# Substitutions in a minibinder against a tetratricopeptide repeat protein

The target is a tetratricopeptide repeat protein from Thermomonosporaceae.

Target sequence: MTEDDLDDLEFDTLRTGDHVAAALRLSELAETVSGGVSRAKVLLRAGEQWQHAGRHDKAAELYRKAIEDGGEAYGDPRAYLADALFELGRADEARTLVEEIRADEPRDPEVYRAVAEVLYAHGDAAGAHEWATAGADVVLALRDSAVGTGMGAGSEAATAGKAVGAGDAPDRPAASDEPGPEDVALAEDSLEALLRLRYRARVDLGRAEDDYDALLDDLLKNGT

Starting binder: SEEEIKELFKEYRKEYGGAKERLRIDALAIMKEEGIEYDLDDAEEYYKIVVLVLLKFGERKKKR

Here is the predicted structure of the unmutated complex.
């Protein structure tokens, strides 16, 4: 069972609209998954189908199981649970989860993008803007590390004057410290997505353009 | 064609892991731009707007 198999199921379900059947089938697959896709990923996809069916309560149950599973997930499964809680009108609980994610100071830019998207979807443009900005800063820091190793081409945008300091996160996992060429390419894709979302949020807030918007313009024109 | 839309969905999913909220955001943006009112909780209307999202995604990828 592969990501592609799950994508096929999801797309076919978009056409039929039978999201309950898809959720039930994905839940059964999560009980028997072996190799390929992790149990947590299958649980997250099942929860998404419950949300499409309007059953955010059932989605929340599966998202909690994905969190408890602890296996490889799509970003941070707490972002999925926060989304379901917002849909259930339990915004304070959702925001507590968001604060817990922030306290971990994630190093994966996709976590920031997922949280920013959840906040934006639920009417919190200011929160989305903050999270997308933080995610962009993570990507820019990764690019600066690659430039220091001679990998990335001369980047100037990293000095967009935001790394004011403070972020001395003590609990870093013992992950690889040095980005490779593929990590730099993934970082560039994430940067564009974060800046586009940040731009949308900024427009909604009525704020003026800034250096991040200029960076987005450069990325869209130069493809770098 | 349906096969082309399915391939666009797979590419969209790869590029935006956890894409549920991204699809809704992009759908809302198109609805605002076009002045369209689709019920995103209705499965048939949701599929229609998702197709438009995917087609726009595909147009952007081709222009690169």
């Amino acid at each position: 069972m592969t990501e592609d198999d799950l994508d096929d199921l999801e797309f076919d379900t978009l056409r039929t609209g039978d999201h309950v059947a898809a959720a039930l089938r994905l839940s059964e697959l999560a009980e028997t998954v072996s190799g390929g896709v992790s149990r947590a990923k299958v649980l997250l996809r099942a929860g998404e189908q419950w949300q499409h069916a309007g059953r955010h309560d059932k989605a929340a149950e599966l998202y909690r199981k994905a969190i408890e599973d602890g296996g490889e997930a799509y970003g941070d499964p707490r972002a999925y649970l926060a989304d379901a809680l917002f849909e259930l009108g339990r915004a304070d609980e959702a925001r507590t989860l968001v604060e817990e994610i922030r306290a971990d100071e994630p190093r994966d830019p996709e976590v920031y993008r997922a949280v920013a998207e959840v906040l934006y979807a639920h009417g919190d443009a200011a929160g989305a803007h903050e999270w997308a900005t933080a995610g962009a800063d993570v990507v820019l820091a990764l690019r600066d590390s690659a430039v220091g190793t001679g990998m990335g081409a001369g980047s100037e945008a990293a000095t967009a004057g935001k790394a004011v300091g403070a972020g001395d996160a003590p609990d870093r996992p013992a992950a690889s410290d040095e980005p490779g060429p593929e990590d730099v390419a993934l970082a560039e894709d994430s940067l564009e997505a974060l800046l586009r979302l940040r731009y949308r949020a900024r427009v909604d807030l009525g704020r003026a353009e800034d250096d991040y918007d200029a960076l987005l313009d450069d990325l869209l024109k130069n493809g770098t | 064609s349906e096969e082309e839309i399915k391939e666009l969905f797979k590419e969209y999913r790869k590029e935006y892991g956890g894409a549920k909220e991204r699809l809704r955001i992009d759908a809302l943006a198109i609805m605002k731009e076009e002045g369209i009112e689709y019920d995103l909780d209705d499965a048939e209307e949701y599929y229609k707007i998702v197709v438009l999202v995917l087609l726009k995604f595909g147009e952007r990828k081709k222009k690169r």

All structures and binding effects here are computed rather than measured, and may be mistaken.

## Round 1: E2->G + R13->W

The E2->G + R13->W variant is predicted to bind worse than the starting design, which remains the current lead. Glycine gives up a salt bridge to target R15. Tryptophan lies against target R45 and Y74 but cannot replace the arginine's bridges to target E10 and E48, and the binder shifts. Lost charge pairing is a plausible cause.

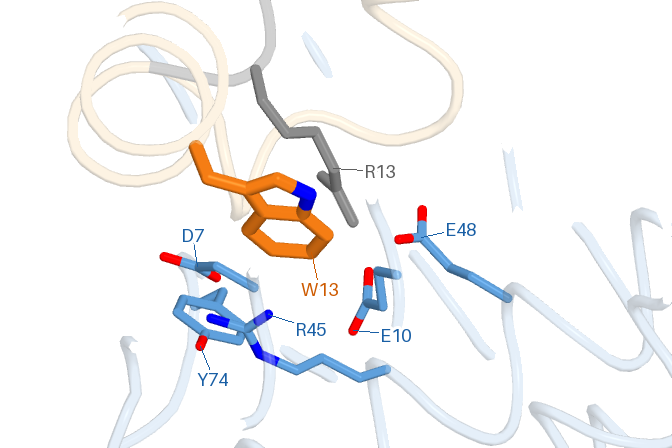
R13->W, with the old side chain in gray, the new one in orange and target D7, E10, R45, E48 and Y74 in blue. In every panel, a dashed line is a polar contact in that particular model; the discussion ignores those that don't recur across predictions.

## Round 2: F9->Y + V50->F

When F9->Y + V50->F is introduced into the current lead, predicted binding weakens. In helix 1, tyrosine adds a hydrogen bond to target E10 but leaves L14, while the phenylalanine in helix 3 reaches target F11 and L14. The rings may compete for one hydrophobic patch.

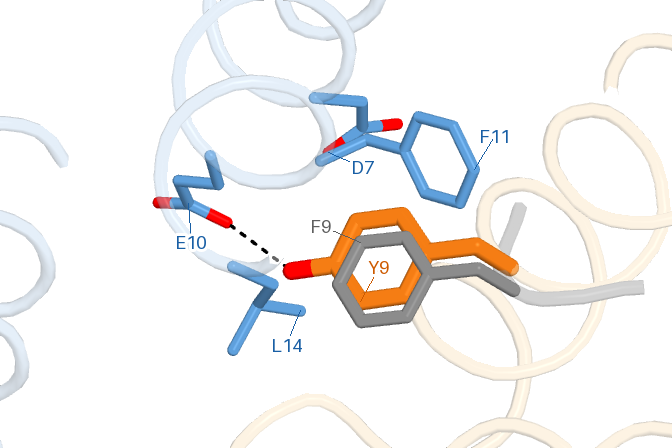
F9->Y beside target D7, E10, F11 and L14.

## Round 3: R13->D + Y46->M

When R13->D + Y46->M is modelled, the complex is greatly destabilized, and no reliable arrangement emerges. Aspartate would face the acidic target E10 and E48, suggesting repulsion. Methionine also removes the ring that rests on target L14 and H52.

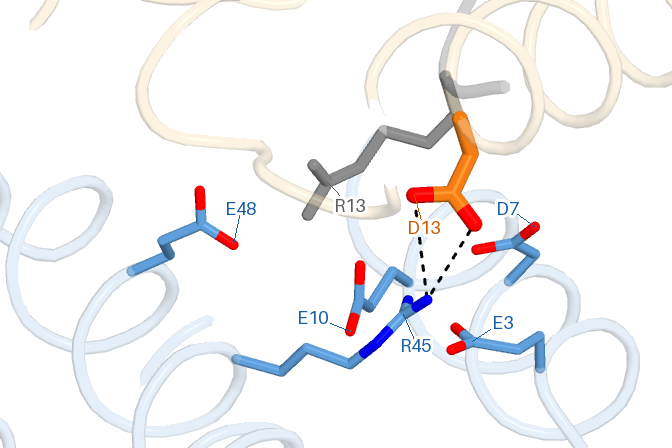
R13->D among target D7, E10, R45 and E48.

## Round 4: F9->W + K10->R + R13->L + D26->A

The binder with F9->W + K10->R + R13->L + D26->A is a far weaker predicted hit than the current lead. Tryptophan keeps the old ring's neighbours and bonds to the backbone of target D7. The other substitutions, however, surrender salt bridges to target D4, E10, E48 and R200, which probably outweighs that addition.

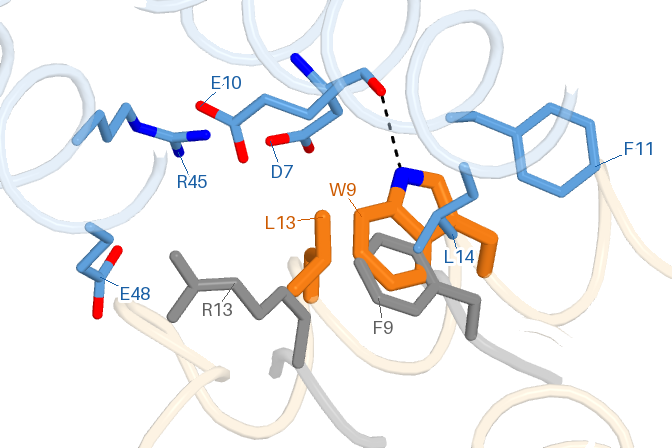
F9->W + R13->L with target D7, E10, F11, L14 and E48.

## Round 5: E2->D + K6->G + R13->F

The E2->D + K6->G + R13->F variant is expected to bind far worse. Aspartate still pairs with target R15, but glycine loses the bridges to target D8 and D12, and phenylalanine those to E10 and E48. The binder moves, suggesting that the positive charges of helix 1 help to position it.

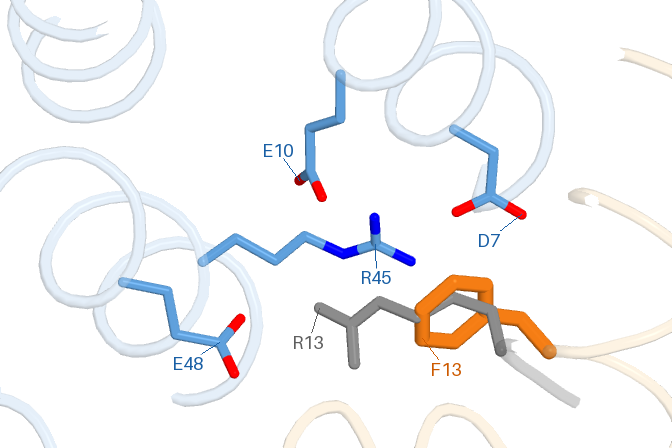
R13->F near target D7, E10, R45 and E48.

## Round 6: E2->D + F9->E + E15->A + K20->R

Introducing E2->D + F9->E + E15->A + K20->R sharply weakens predicted binding and leaves the binder's placement uncertain. Binder positions 2 and 20 keep their charges, and E15 has little contact to lose. Suspicion therefore falls on position 9, where an acid replaces a ring beside target D7, E10, F11 and L14.

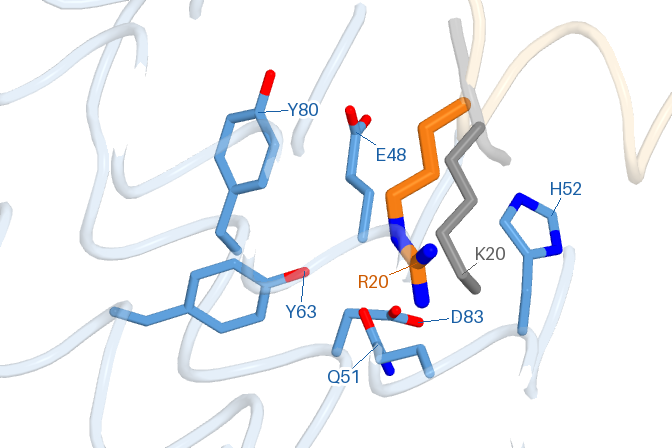
K20->R, overlaid on the earlier design's pose, with target E48, Q51, Y80 and D83.

## Round 7: R13->Y + Y16->A + E21->D + I25->E

Modelling R13->Y + Y16->A + E21->D + I25->E destabilizes the complex and shifts the binder. Tyrosine forfeits the arginine's salt bridges, alanine leaves target R113, and aspartate remains near the like-charged target D83. In helix 2, glutamate trades packing against target E117 and Y120 for a bridge to R113, possibly offset by repulsion from E117.

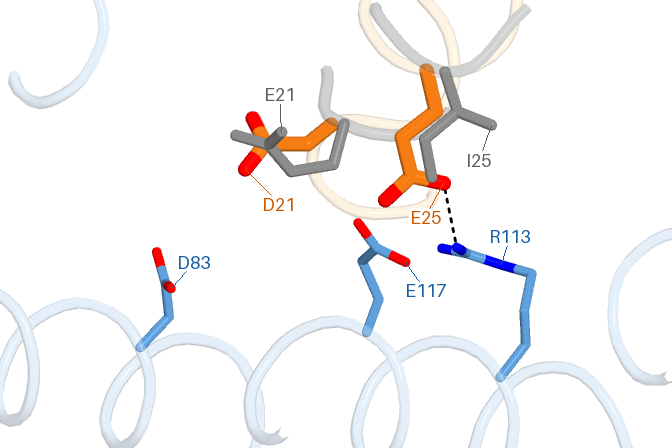
I25->E + E21->D with target D83, R113 and E117, the old binder overlaid on the new pose.

## Round 8: E2->I + K6->R + Y16->K + G17->P

The binder with E2->I + K6->R + Y16->K + G17->P is a stronger predicted hit and becomes the current lead. Isoleucine exchanges a salt bridge for packing against target F11 and R15, while arginine preserves the bridges to target D8 and D12. In the loop, lysine lets go of target R113, but proline settles against target Y74, G75, E110 and A114. Added packing may explain the gain, though no substitution is tested alone.

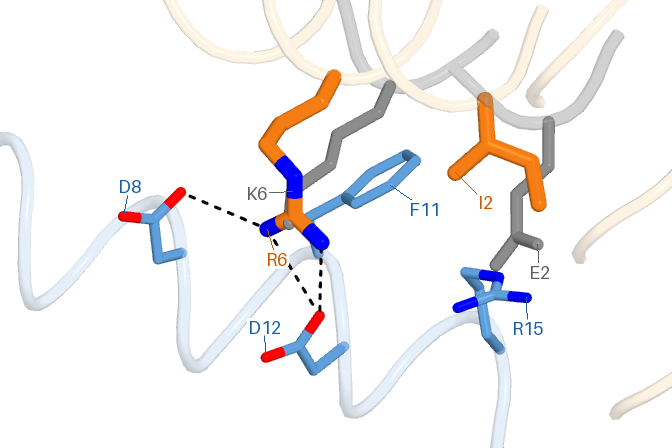
K6->R + E2->I beside target D8, F11, D12 and R15.

## Round 9: F9->A + R13->Y + I25->Q + A29->Y

The F9->A + R13->Y + I25->Q + A29->Y variant is predicted to bind far worse than the new lead and cannot be placed reliably. It removes both the ring against target F11 and L14 and the charge facing E10 and E48, probably a costly combination. The effects of glutamine near target Y120 and tyrosine near target R200 are unresolved.

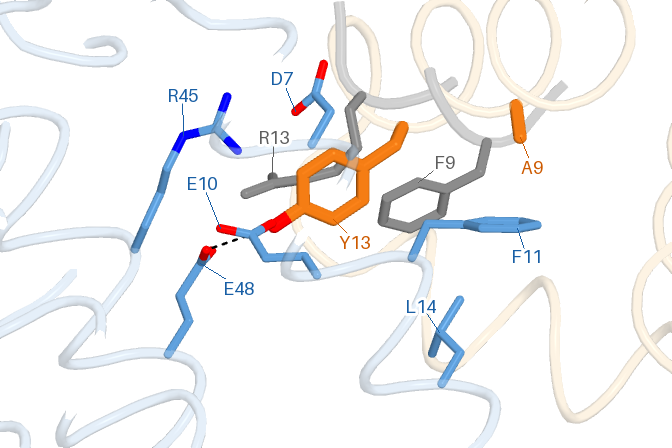
R13->Y + F9->A with target E10, F11, L14 and E48.

## Round 10: R6->K + P17->G + I25->L + Y47->F

When R6->K + P17->G + I25->L + Y47->F enters the current lead, computed binding is much weakened. Lysine loses the bridge to target D12, glycine sheds the proline's packing, and leucine no longer reaches target Y120. Phenylalanine retains the tyrosine's neighbours. Several modest losses may accumulate here, despite mostly conservative chemistry.

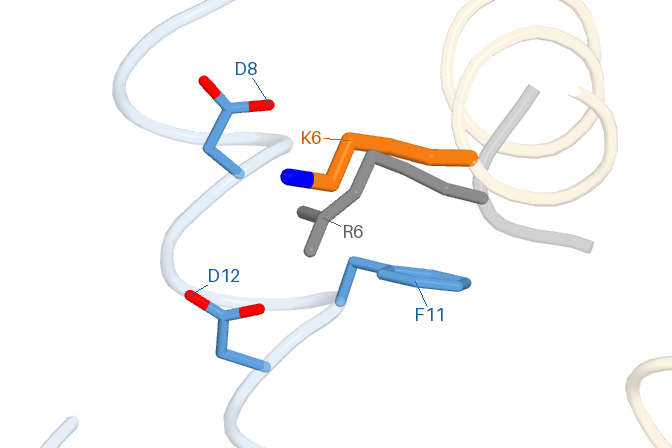
R6->K beside target D8, F11 and D12.

## Round 11: F9->Y + P17->G + R22->S

With F9->Y + P17->G + R22->S, the modelled complex is stabilized, and all three are carried forward. Tyrosine hydrogen-bonds to target E10, this time keeping L14. Serine removes a positive charge beside target R113 and hydrogen-bonds to both R113 and E117, while glycine again gives up the proline's packing. The new polar contacts may compensate. Both F9->Y and P17->G also occur in losing variants, so the accompanying substitutions evidently matter.

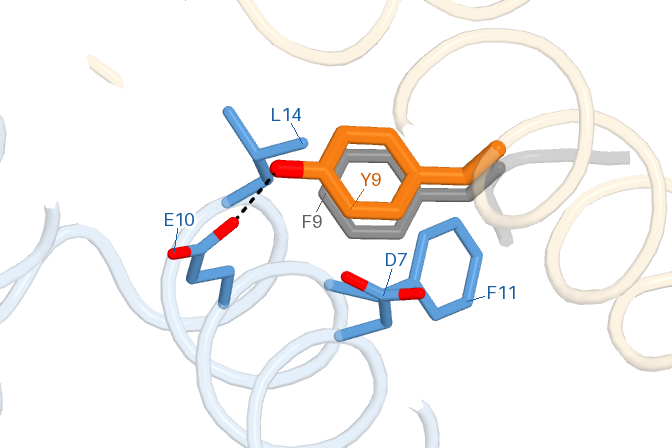
F9->Y among target D7, E10, F11 and L14.

## Round 12: R6->M + S22->T

The binder with R6->M + S22->T is a far weaker predicted hit than the current lead. Methionine still touches target F11 but cannot form salt bridges with D8 and D12. Threonine keeps a hydroxyl yet loses the hydrogen bonds to target R113 and E117, perhaps because its branched side chain fits less easily.

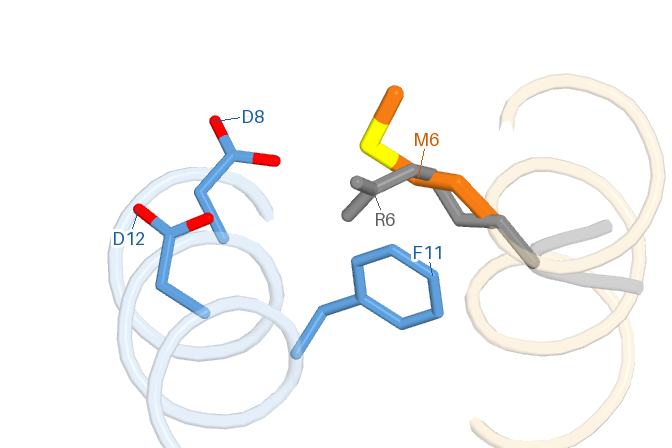
R6->M near target D8, F11 and D12.

## Round 13: I5->V + G18->Q

The I5->V + G18->Q variant is predicted to bind better and becomes the current lead. Valine maintains contact with target F11. Where glycine offers only a backbone bond to target Y80, glutamine lies against target A79, Y80 and A114 and bonds to the A79 backbone, while its own backbone engages target Y80, E110 and R113. Binder G17 also gains backbone bonds, making a better-anchored loop the likelier explanation.

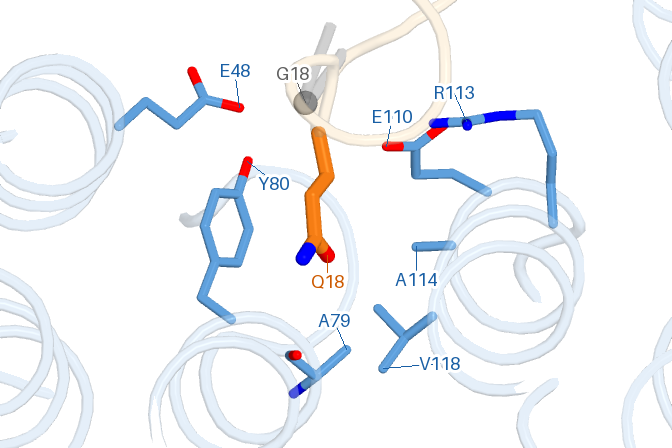
G18->Q among target A79, Y80, E110, R113 and A114.

## Round 14: K20->Q + E21->G + Y46->W + R60->V

Introducing K20->Q + E21->G + Y46->W + R60->V into the current lead weakens predicted binding. Glutamine and tryptophan both hydrogen-bond to target H52, but the lysine's bridges to target D83 and E87 disappear, as does the arginine's to E192. Glycine removes an acid from acidic surroundings, at the cost of packing and possibly of stability in helix 2.

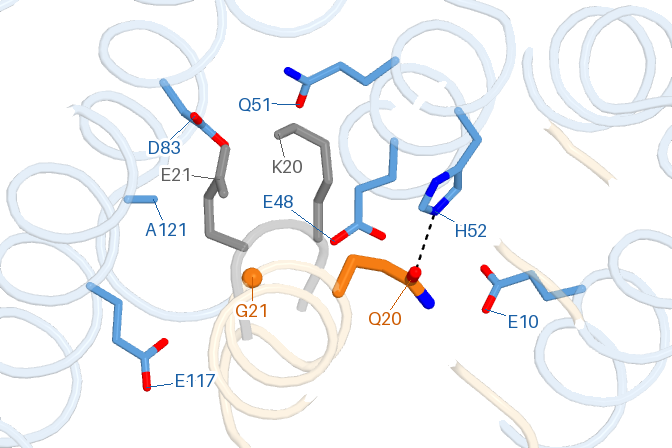
K20->Q + E21->G with target E48, Q51, H52, D83 and E117.

## Round 15: V5->A + D26->A + Y47->R + R64->K

Modelling V5->A + D26->A + Y47->R + R64->K strongly destabilizes the complex, leaving no dependable structure. Shrinking binder V5 and replacing Y47 with a cation beside target R15 plausibly disrupts the packing around target F11. Alanine at position 26 cannot bridge to target R200, whereas lysine preserves the terminal charge.

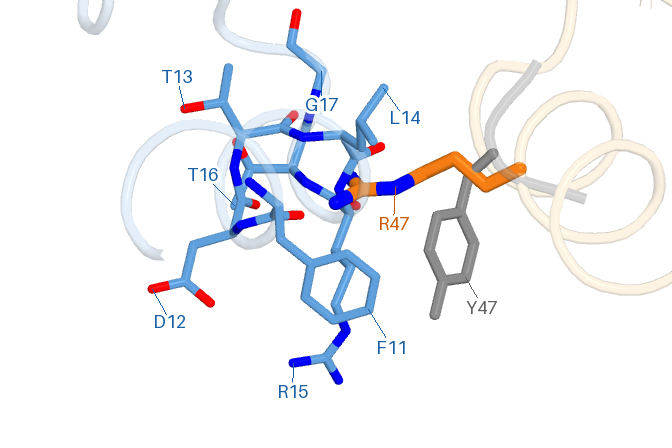
Y47->R, overlaid on the earlier design's pose, with target F11, L14 and R15.

## Round 16: Y9->M + E15->K + G17->R + S22->Y

The Y9->M + E15->K + G17->R + S22->Y variant is expected to bind far worse, and its contacts cannot be assigned. Lysine might suit the nearby target D189, but methionine lacks the hydroxyl that bonds to target E10. Bulky residues at binder positions 17 and 22 may also crowd the hydrogen bonds around target Y80, E110, R113 and E117.

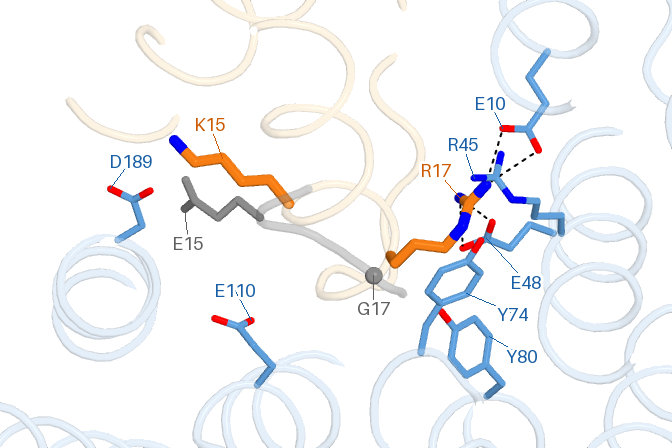
G17->R + E15->K with target Y74, Y80, E110 and D189.

## Round 17: Y9->M + K10->N + R60->K

When Y9->M + K10->N + R60->K is introduced, predicted binding falls steeply, again without a trustworthy placement. Lysine conserves the charge facing target E192, so the likelier causes lie in helix 1, which loses its ring against target F11 and L14 and a charge paired with target D8.

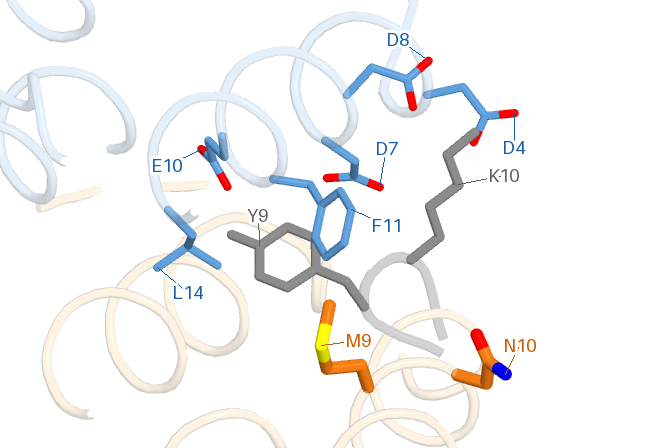
Y9->M + K10->N, overlaid on the earlier design's pose, with target D8, E10, F11 and L14.

## Round 18: Y9->H + K63->I

With Y9->H + K63->I, the modelled complex is destabilized. Histidine keeps the hydrogen bond to target E10 but falls short of L14, suggesting that the reach of the ring also matters. Isoleucine loses a backbone bond to target T224, so either substitution could contribute.

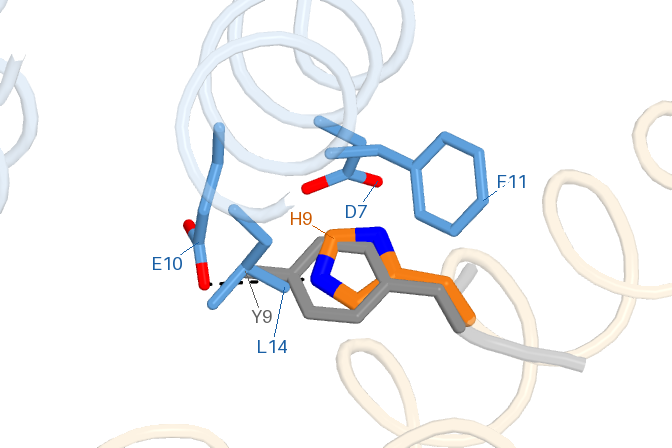
Y9->H beside target D7, E10, F11 and L14.

## E2->I + I5->V + K6->R + F9->Y + Y16->K + G18->Q + R22->S

The best design overall comes from round 13. It is predicted to bind far better than the starting binder, with a confidently modelled interface.

Final sequence: SIEEVRELYKEYRKEKGQAKESLRIDALAIMKEEGIEYDLDDAEEYYKIVVLVLLKFGERKKKR

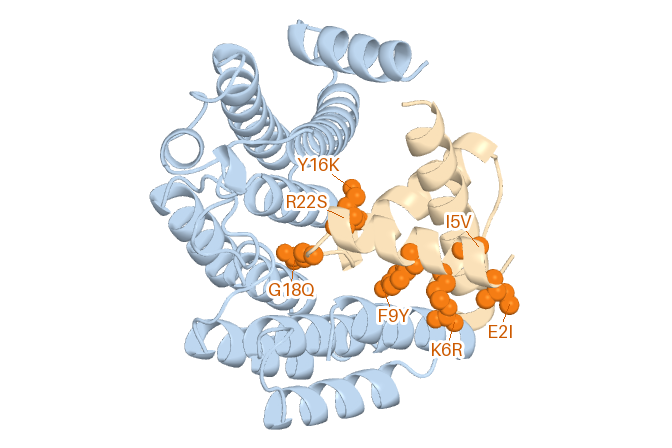
The final complex, with the target in pale blue, the binder in pale orange and side chains that differ from the start as orange spheres.

The predictions favor hydrophobic packing around target F11 and L14, bordered by positive charge. This means aliphatic residues at binder positions 2 and 5, aromatic rings at 46 and 47, and a tyrosine at 9 that reaches both target E10 and L14. Basic residues at binder positions 6, 10, 13 and 20 meet the target's acids. Every variant replacing R13 fares worse, although each carries other substitutions too.

Along the loop and helix 2, the models favor glutamine at 18 against target A79 and Y80, a small serine at 22 beside target R113 and E117, isoleucine at 25 against target Y120, and an acid at 26 for target R200. Basic residues at binder positions 60, 61 and 64 complement target D189 and E192.

The same predictions argue against acids at binder positions 9 and 13, a non-aromatic residue at 9, neutralizing the basic positions, a cation at 47 and enlarging S22. Because these changes are all tested in combination, they are best read as tendencies.